The target was a CENP-V/GFA domain-containing protein from Gammaproteobacteria. The site on it combined a largely nonpolar patch of strands with neighbouring loops and a proline-rich stretch at the end of the chain.

Target sequence: MDTDTRYPLKGSCNCGDIRYEVTAPFVAQIACHCMQCQKHTQSAFSLVGALRAGDFTITAGTPAKWTKTADSGNRIDCYFCARCGNRIYHHNPQQPQLIRLKLGTLEDNRVINPAMHIWTECKQPWYQIPEGVPSYPQQPPAKS

Starting nanobody: EVQLVESGGGLVQAGGSLRLSCVASGIDFSDAYLAWYRQPPGNERDWVATIYKDRKDYADSVKGRFTVSRDNAKNTLYLQMNSLEPEDTATYYCWDFLYNIWGQGTLVTVSS

This is the structural model for those sequences.
């Protein structure tokens, strides 16, 4: 699908202090409607790109970190720019091979296309999920 | 429905080998991001290996000894474990990223 995408993809925080590159396609792009994601983005949902840690490189700056406990019970390291506050990526230490990039920090927004919506039980009522895109009240279920 | 079922665990002497299988149903297997984790007795689950398309990643503790692979025709993920050590004793789980689903696990016991 994205054979026309030119890598590396580049991104940054709003002030430019933190910059990064992505060198291969995302494993998945997800819109998460949970309440923590709404608070983190001050918006309807967070756009998250899961990618292999080896495909993500900070090229300038050093993100600050704080650690939260997600609704799932997982401890999540949240990386952000200390100067402008912009969140860059999250990392679960128990899944060291994955990075969860905040897609809104990409320079080229045309590559952003979430394949699913999760935690839609928290979805803001005004927003309508596009037809044909899978959605789940919480995480995708184990069985139908 | 999405299901993952592990098999192939058992008792093995140190230095031995085992091959674990994880049969998946209800997912687009060839495009799936799949991983093996293990949970030693009394400990948290630790990541072991991941396969996504033609890319494989391994935890440092198993590099050179374990090989992850897949057979798309059989919807089966494999973990070949060689040169097993007592520290490899654990319940082994397969995991699918997209659905965040785990199998029920298969126990591997490595005797010294």
């Amino acid at each position: 699908m994205d054979t026309d995408t030119r890598y590396p993809l580049k991104g940054s925080c709003n002030c430019g202090d933190i910059r990064y590159e992505v060198t291969a396609p995302f494993v998945a792009q997800i819109a998460c409607h949970c309440m923590q994601c709404q608070k983190h983005t001050q918006s309807a949902f967070s756009l998250v790109g899961a990618l292999r840690a080896g495909d993500f490189t900070i090229t300038a700056g050093t993100p600050a970190k704080w650690t939260k406990t997600a609704d799932s019970g997982n401890r999540i390291d949240c990386y952000f720019c200390a100067r402008c506050g912009n969140r860059i990526y999250h990392h679960n230490p128990q899944q060291p091979q994955l990075i969860r990039l905040k897609l809104g920090t990409l320079e080229d927004n045309r590559v952003i296309n979430p394949a699913m919506h999760i935690w839609t039980e928290c979805k803001q009522p005004w927003y309508q999920i596009p037809e044909g895109v899978p959605s789940y009240p919480q995480q995708p279920p184990a069985k139908s | 429905e999405v299901q993952l079922v592990e098999s192939g665990g058992g008792l093995v002497q140190a230095g031995g080998s085992l091959r674990l299988s994880c049969v998946a149903s209800g997912i687009d297997f060839s495009d799936a991001y799949l991983a093996w984790y293990r949970q030693p007795p009394g400990n948290e689950r630790d990541w072991v290996a991941t396969i996504y398309k033609d890319r494989k990643d391994y935890a440092d503790s198993v590099k050179g000894r374990f090989t992850v692979s897949r057979d798309n025709a059989k919807n089966t993920l494999y973990l070949q474990m060689n040169s097993l050590e007592p520290e490899d004793t654990a319940t082994y789980y397969c995991w699918d990223f997209l659905y965040n689903i785990w199998g029920q696990g298969t126990l591997v016991t490595v005797s010294s």

Structures and outcomes alike came from computation, and nothing was measured at the bench. Residues were numbered sequentially along each chain, without an antibody numbering scheme. Each candidate was made from the best design so far, called the parent, and compared with it.

The first candidate combined Y33L in CDR1 with F97Y in CDR3. The binder's Tyr33 had rested against target Val27 and Leu98, while its Phe97 had covered those same residues along with Ala28 and Ala50. The pair ranked better and became the parent. Leu33 retained Val27 alone, and Tyr97 kept the old contacts except Ala28. Elsewhere, binder Thr50 settled against target Gln97, and binder Glu1 left target Lys143. Because the edits came together, this comparison could credit neither one.

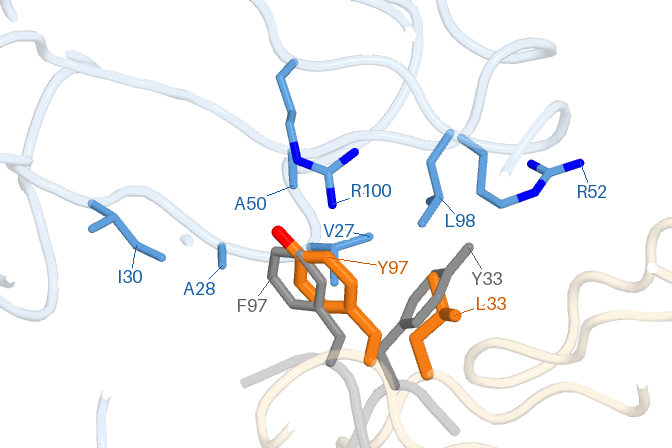
Y33L and F97Y near target Val27, Ala28, Ala50 and Leu98, with old side chains in gray, new ones in orange and target residues in blue. Dashes in these pictures mark polar contacts in a single prediction; the text goes by what most predictions agree on, which may be fewer bonds.

The next edit, L98K, replaced a CDR3 leucine that only grazed target Met116 and Pro140. The modelled interface improved, and the lysine was carried forward. Lys98 made equally marginal contact, although binder Val2 recovered a backbone hydrogen bond with target Ala142. The local contacts did not explain the gain; possibly a position so little buried was better served by a charged, water-compatible side chain.

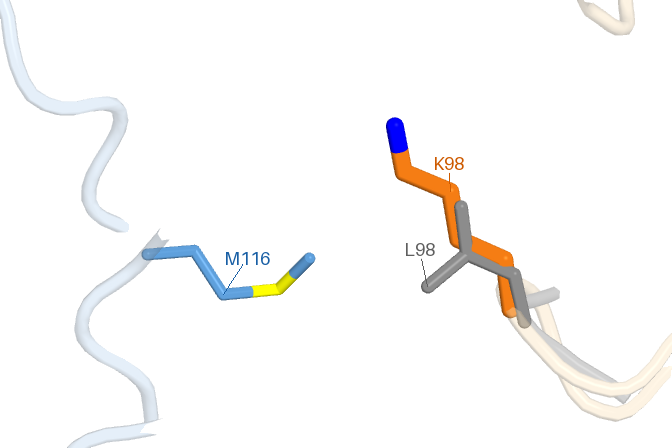
L98K beside target Met116.

Y97P put proline in place of the binder tyrosine lying across target Val27, Ala50 and Leu98. By the model, this candidate was far less likely to bind, and it was set aside. Pro97 reached only Leu98, and new packing by other binder residues against target Ala28, Arg52 and Gln95 did not compensate. The nonpolar strand surface probably needed a broad ring to cover it, and proline may also have distorted the CDR3 backbone.

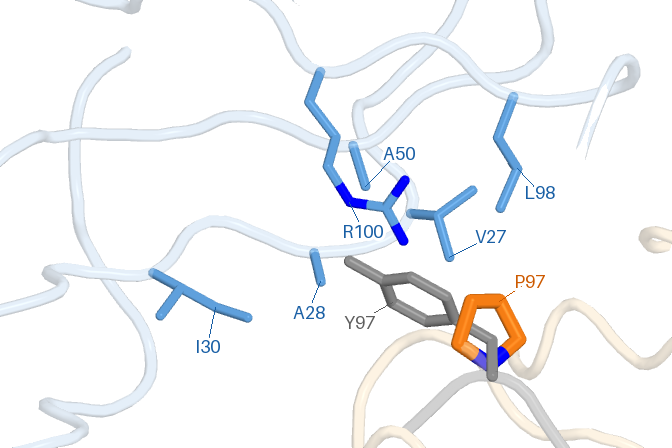
Y97P with target Val27, Ala50 and Leu98.

With L33Y, the original tyrosine returned to the CDR1 position where leucine touched target Val27. The candidate ranked worse, so Leu33 stayed. Tyr33 regained target Leu98, but binder Tyr97 lost target Val27, and binder Thr50 no longer lay against target Gln97. The larger ring seemed to win its extra contact at its neighbours' expense.

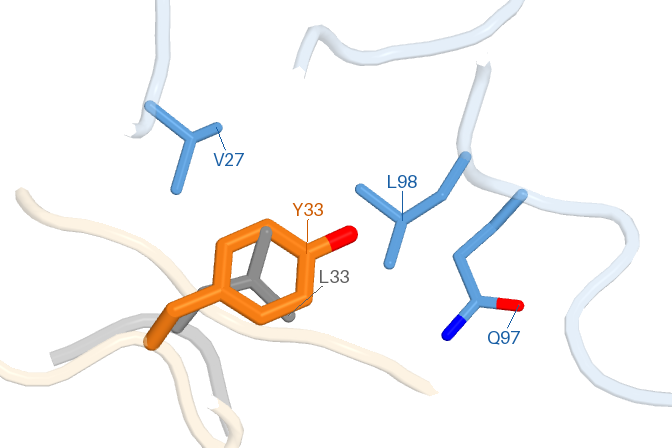
L33Y among target Val27, Gln97 and Leu98.

Y99F removed the hydroxyl from a CDR3 tyrosine that leaned on target Ala142. The ranking was essentially unchanged, and the parent was retained. Phe99 kept Ala142 and also met target Pro141, which suggested that the ring did the useful packing and the hydroxyl mattered little.

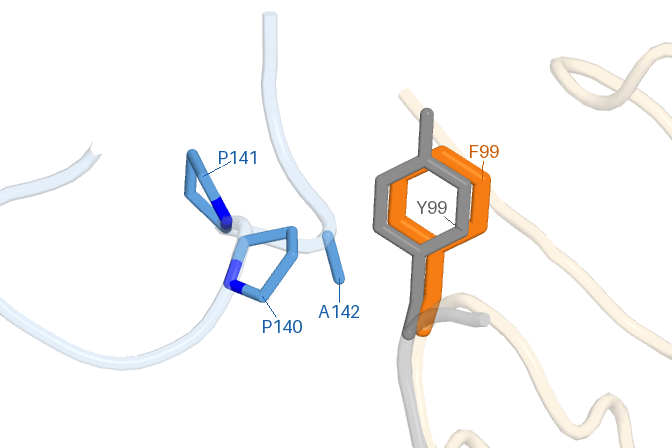
Y99F alongside target Pro140, Pro141 and Ala142.

Another edit at that position, Y99R, exchanged the ring next to target Ala142 for a long, positively charged side chain. This was expected to hurt binding and was not kept. Arg99 merely brushed target Pro140 and Pro141, and the backbone hydrogen bond between binder Val2 and target Ala142 disappeared. Aromatic rings often stack well against prolines, and a flexible arginine probably gave this stretch a poorer surface to rest on.

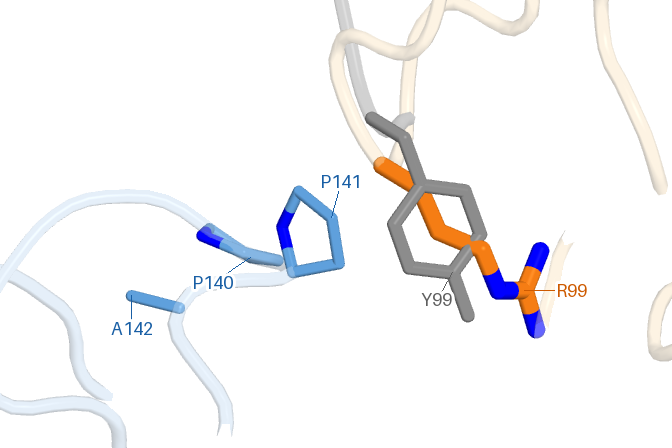
Y99R alongside target Pro140, Pro141 and Ala142.

In CDR2, R55Y replaced an arginine in mixed surroundings: it formed a salt bridge with target Asp55, yet also lay against the like-charged target Arg52. The candidate ranked far worse and was dropped. The model could not place it on the target with confidence, so no new contacts could be read. Lost charge pairing or a poor fit of the rigid ring might have contributed, but the cause remained uncertain.

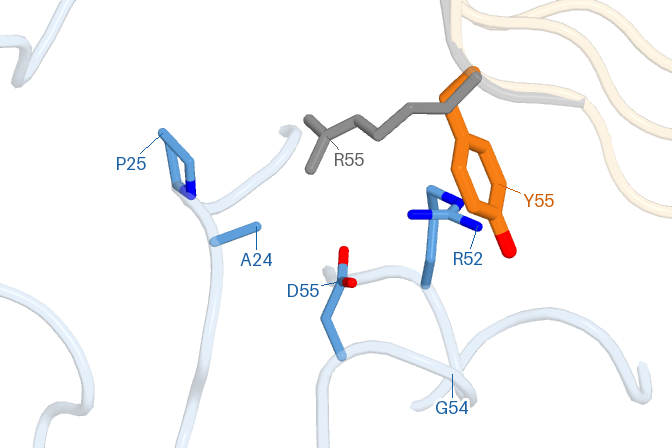
R55Y laid onto the parent's pose, near target Pro25, Arg52 and Asp55.

Y97F restored the starting phenylalanine where the binder's tyrosine covered target Val27, Ala50 and Leu98. The model judged this candidate more likely to bind, and it became the parent. Phe97 touched the same residues, so the likely advantage was that a polar hydroxyl no longer had to be accommodated on a nonpolar patch. Together with the L33Y result, this pointed to Leu33 as the helpful half of the first candidate.

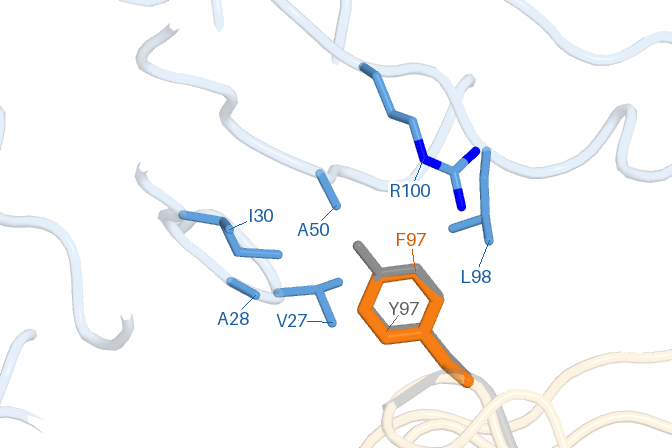
Y97F over target Val27, Ala28, Ala50 and Leu98.

The following candidate paired L33Y with K98Y. In the parent, Leu33 contacted target Val27, and Lys98 lay at the fringe of target Met116 and Pro140. The modelled interface deteriorated sharply, and neither edit was retained. Tyr33 added target Leu98, Tyr98 pressed on Met116 and hydrogen-bonded to target Tyr136, and binder Phe97 reached target Ala28. However, binder Val2 lost its backbone bond to Ala142, and binder Thr50 its packing on Gln97. New contacts were thus no guarantee of a better design. Tyr33 had already ranked worse alone, but the share due to Tyr98 could not be separated.

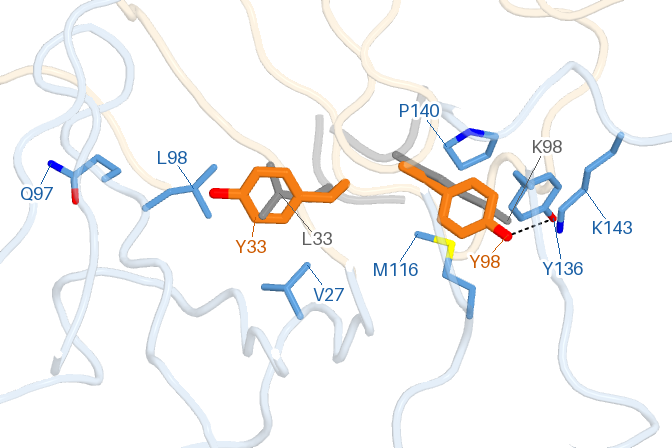
L33Y and K98Y with target Val27, Leu98, Met116 and Tyr136.

Y52W enlarged a CDR2 aromatic residue that sat against target Val27. The edit was expected to help binding and passed into the parent. Trp52 extended across target Pro25, Phe26 and Val27, and the binder's framework Tyr37 gained a hydrogen bond to target Gln97. The broader indole probably buried more of the nonpolar surface where loop met strand. Binder Arg55 meanwhile lost its salt bridge to target Asp55, suggesting that this bridge alone had not explained the R55Y result.

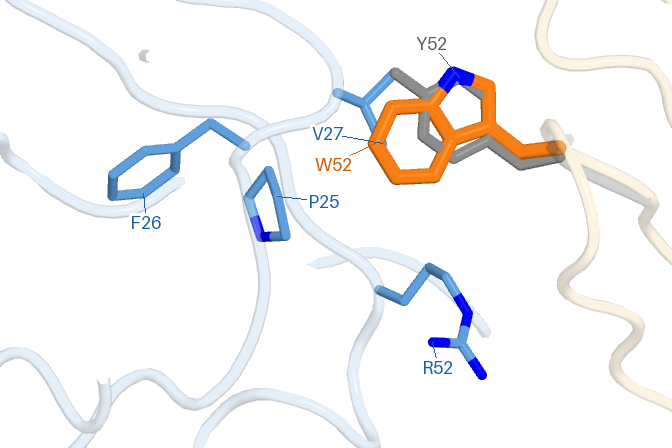
Y52W next to target Pro25, Phe26 and Val27.

A35Y and D57E were then made together. Binder Ala35 had scarcely reached target Gln97, whereas binder Asp57 had formed a salt bridge with target Arg52. This candidate ranked far below the parent and was discarded. No reliable pose emerged. Tyrosine may have been too bulky for the space around alanine, or the longer glutamate may have misplaced the charge, and the pair could not distinguish these explanations.

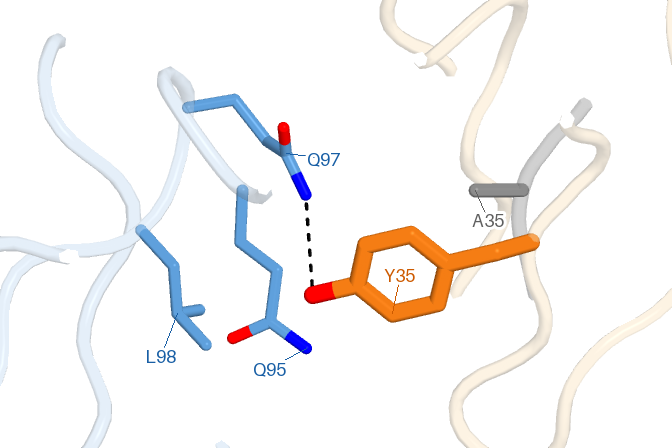
A35Y near target Gln95, Gln97 and Leu98.

Another candidate altered CDR3 with W95Q and Y99F. The parent's Trp95 lay against target Gln95 and Leu98, and its Tyr99 by now ran along target Pro140, Pro141 and Ala142. By the model, binding became less likely, so the parent stood. The new glutamine only skimmed target Gln95, and Phe99 made just glancing contacts. Binder Ile101 gained target Ala142, but Val2 lost its hold on that residue, and Tyr37 its hydrogen bond to target Gln97. Since Y99F had been neutral in an earlier parent, loss of the tryptophan's broad surface was the likelier cause, though it was not tested alone.

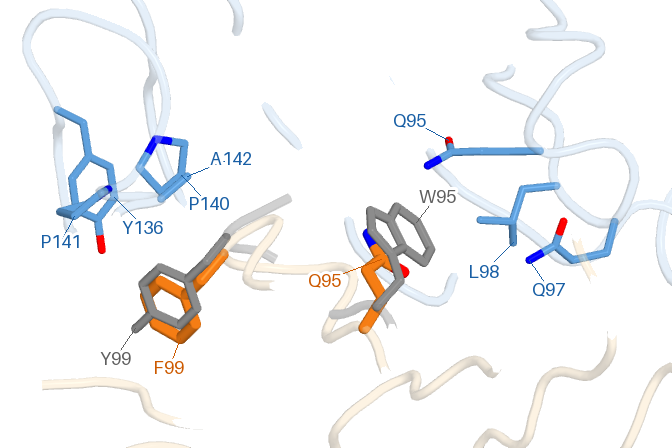
W95Q and Y99F with target Gln95, Leu98 and Pro140 through Ala142.

D57L substituted a nonpolar side chain of similar size for the CDR2 aspartate paired with target Arg52. The edit was expected to hurt greatly and went no further. The model found no dependable arrangement for the complex. Leucine could not form the salt bridge, so a plausible reading was that Arg52 needed an acidic partner, perhaps at aspartate's particular reach, given the earlier candidate containing D57E.

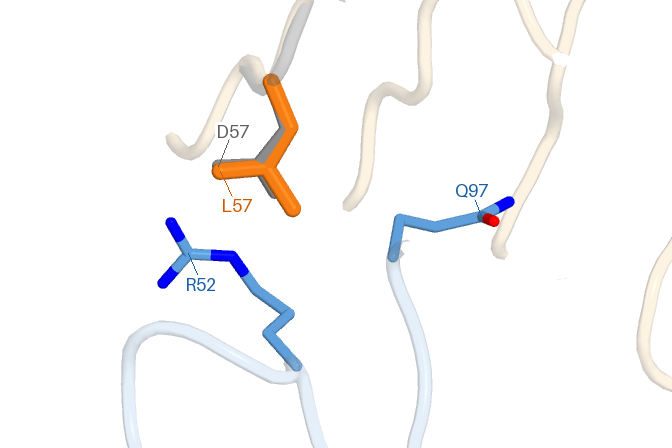
D57L superimposed on the parent's pose, with target Arg52 and Gln97.

W95T and Y99H together replaced the binder tryptophan on target Gln95 and Leu98 and the tyrosine along target Pro140 through Ala142. The modelled interface deteriorated severely, and both edits were left behind. Thr95 had no consistent contact with the target, and His99 only just reached Pro140. Binder Arg55 regained its salt bridge, but Glu1 lost target Lys143 and Val2 its backbone bond to Ala142. Smaller, more polar side chains probably left both surfaces poorly covered, although their separate effects were unknown.

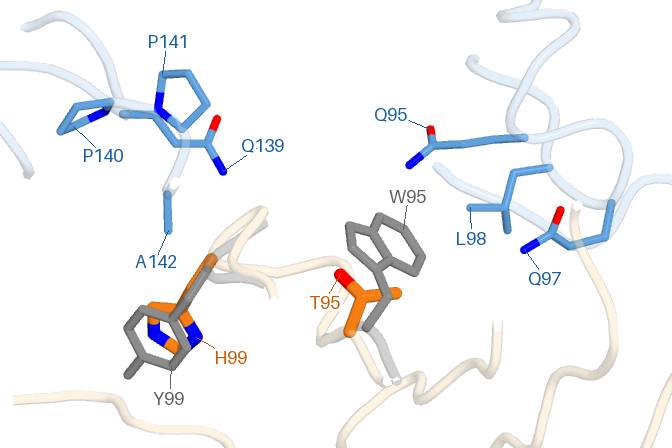
W95T and Y99H with target Gln95, Leu98, Pro140 and Ala142.

K56E reversed the charge of a CDR2 lysine that made only passing contact with target Arg52. The candidate ranked about level with the parent, which was kept. Glu56 remained just as peripheral, presumably too exposed to solvent for either charge to matter much.

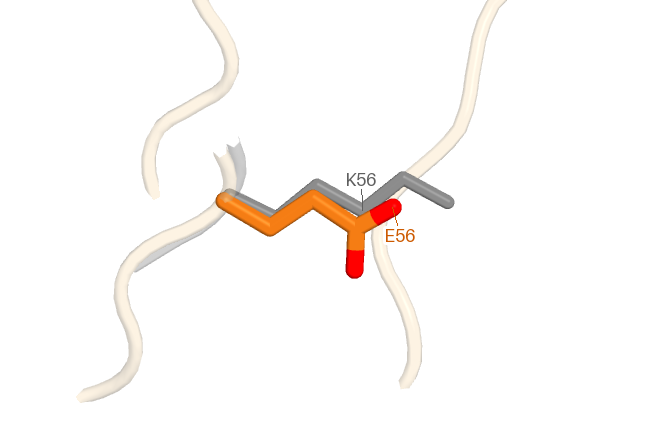
K56E, with no target residue near enough to be drawn.

The best design overall was therefore the candidate that introduced Trp52. It differed from the start by Y33L, Y52W and L98K, ranked far better, and had a confidently predicted interface.

Final nanobody: EVQLVESGGGLVQAGGSLRLSCVASGIDFSDALLAWYRQPPGNERDWVATIWKDRKDYADSVKGRFTVSRDNAKNTLYLQMNSLEPEDTATYYCWDFKYNIWGQGTLVTVSS

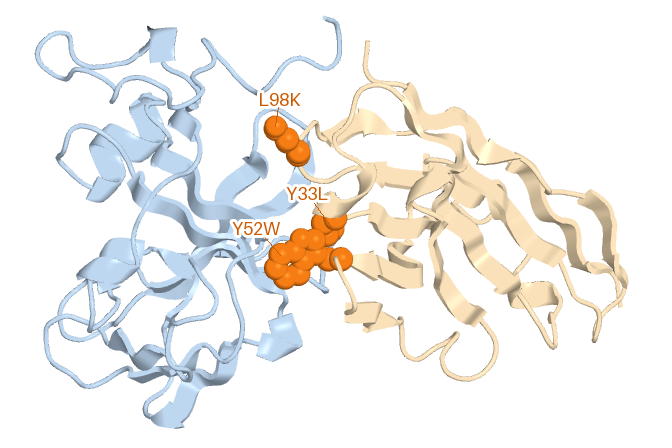
The whole final complex, with the target in pale blue, the binder in pale orange and side chains that differ from the start as orange spheres.

Overall, the predictions favored a binder that covered the nonpolar patch around target Val27, Ala50 and Leu98 with well-fitted hydrophobic side chains: phenylalanine at binder position 97, tryptophan at 52, the smaller leucine at 33 and probably tryptophan at 95. They favored Asp57 and Arg55 beside target Arg52, and tyrosine or phenylalanine at 99 against the proline-rich stretch. At the margin, lysine was preferred to leucine at 98, while 56 accepted either charge. Binder Tyr37, Glu44, Trp47 and Thr50 engaged the target loop from Gln94 to Gln97, and the backbone of Val2 paired with target Ala142.

The predictions disfavored proline at binder position 97 and, less strongly, tyrosine there, as well as tyrosine at 33 or 55, leucine at 57 and arginine at 99. Shrinking Trp95, enlarging Ala35, lengthening Asp57 and introducing Tyr98 or His99 also appeared in poorer designs, although that evidence came only from paired edits.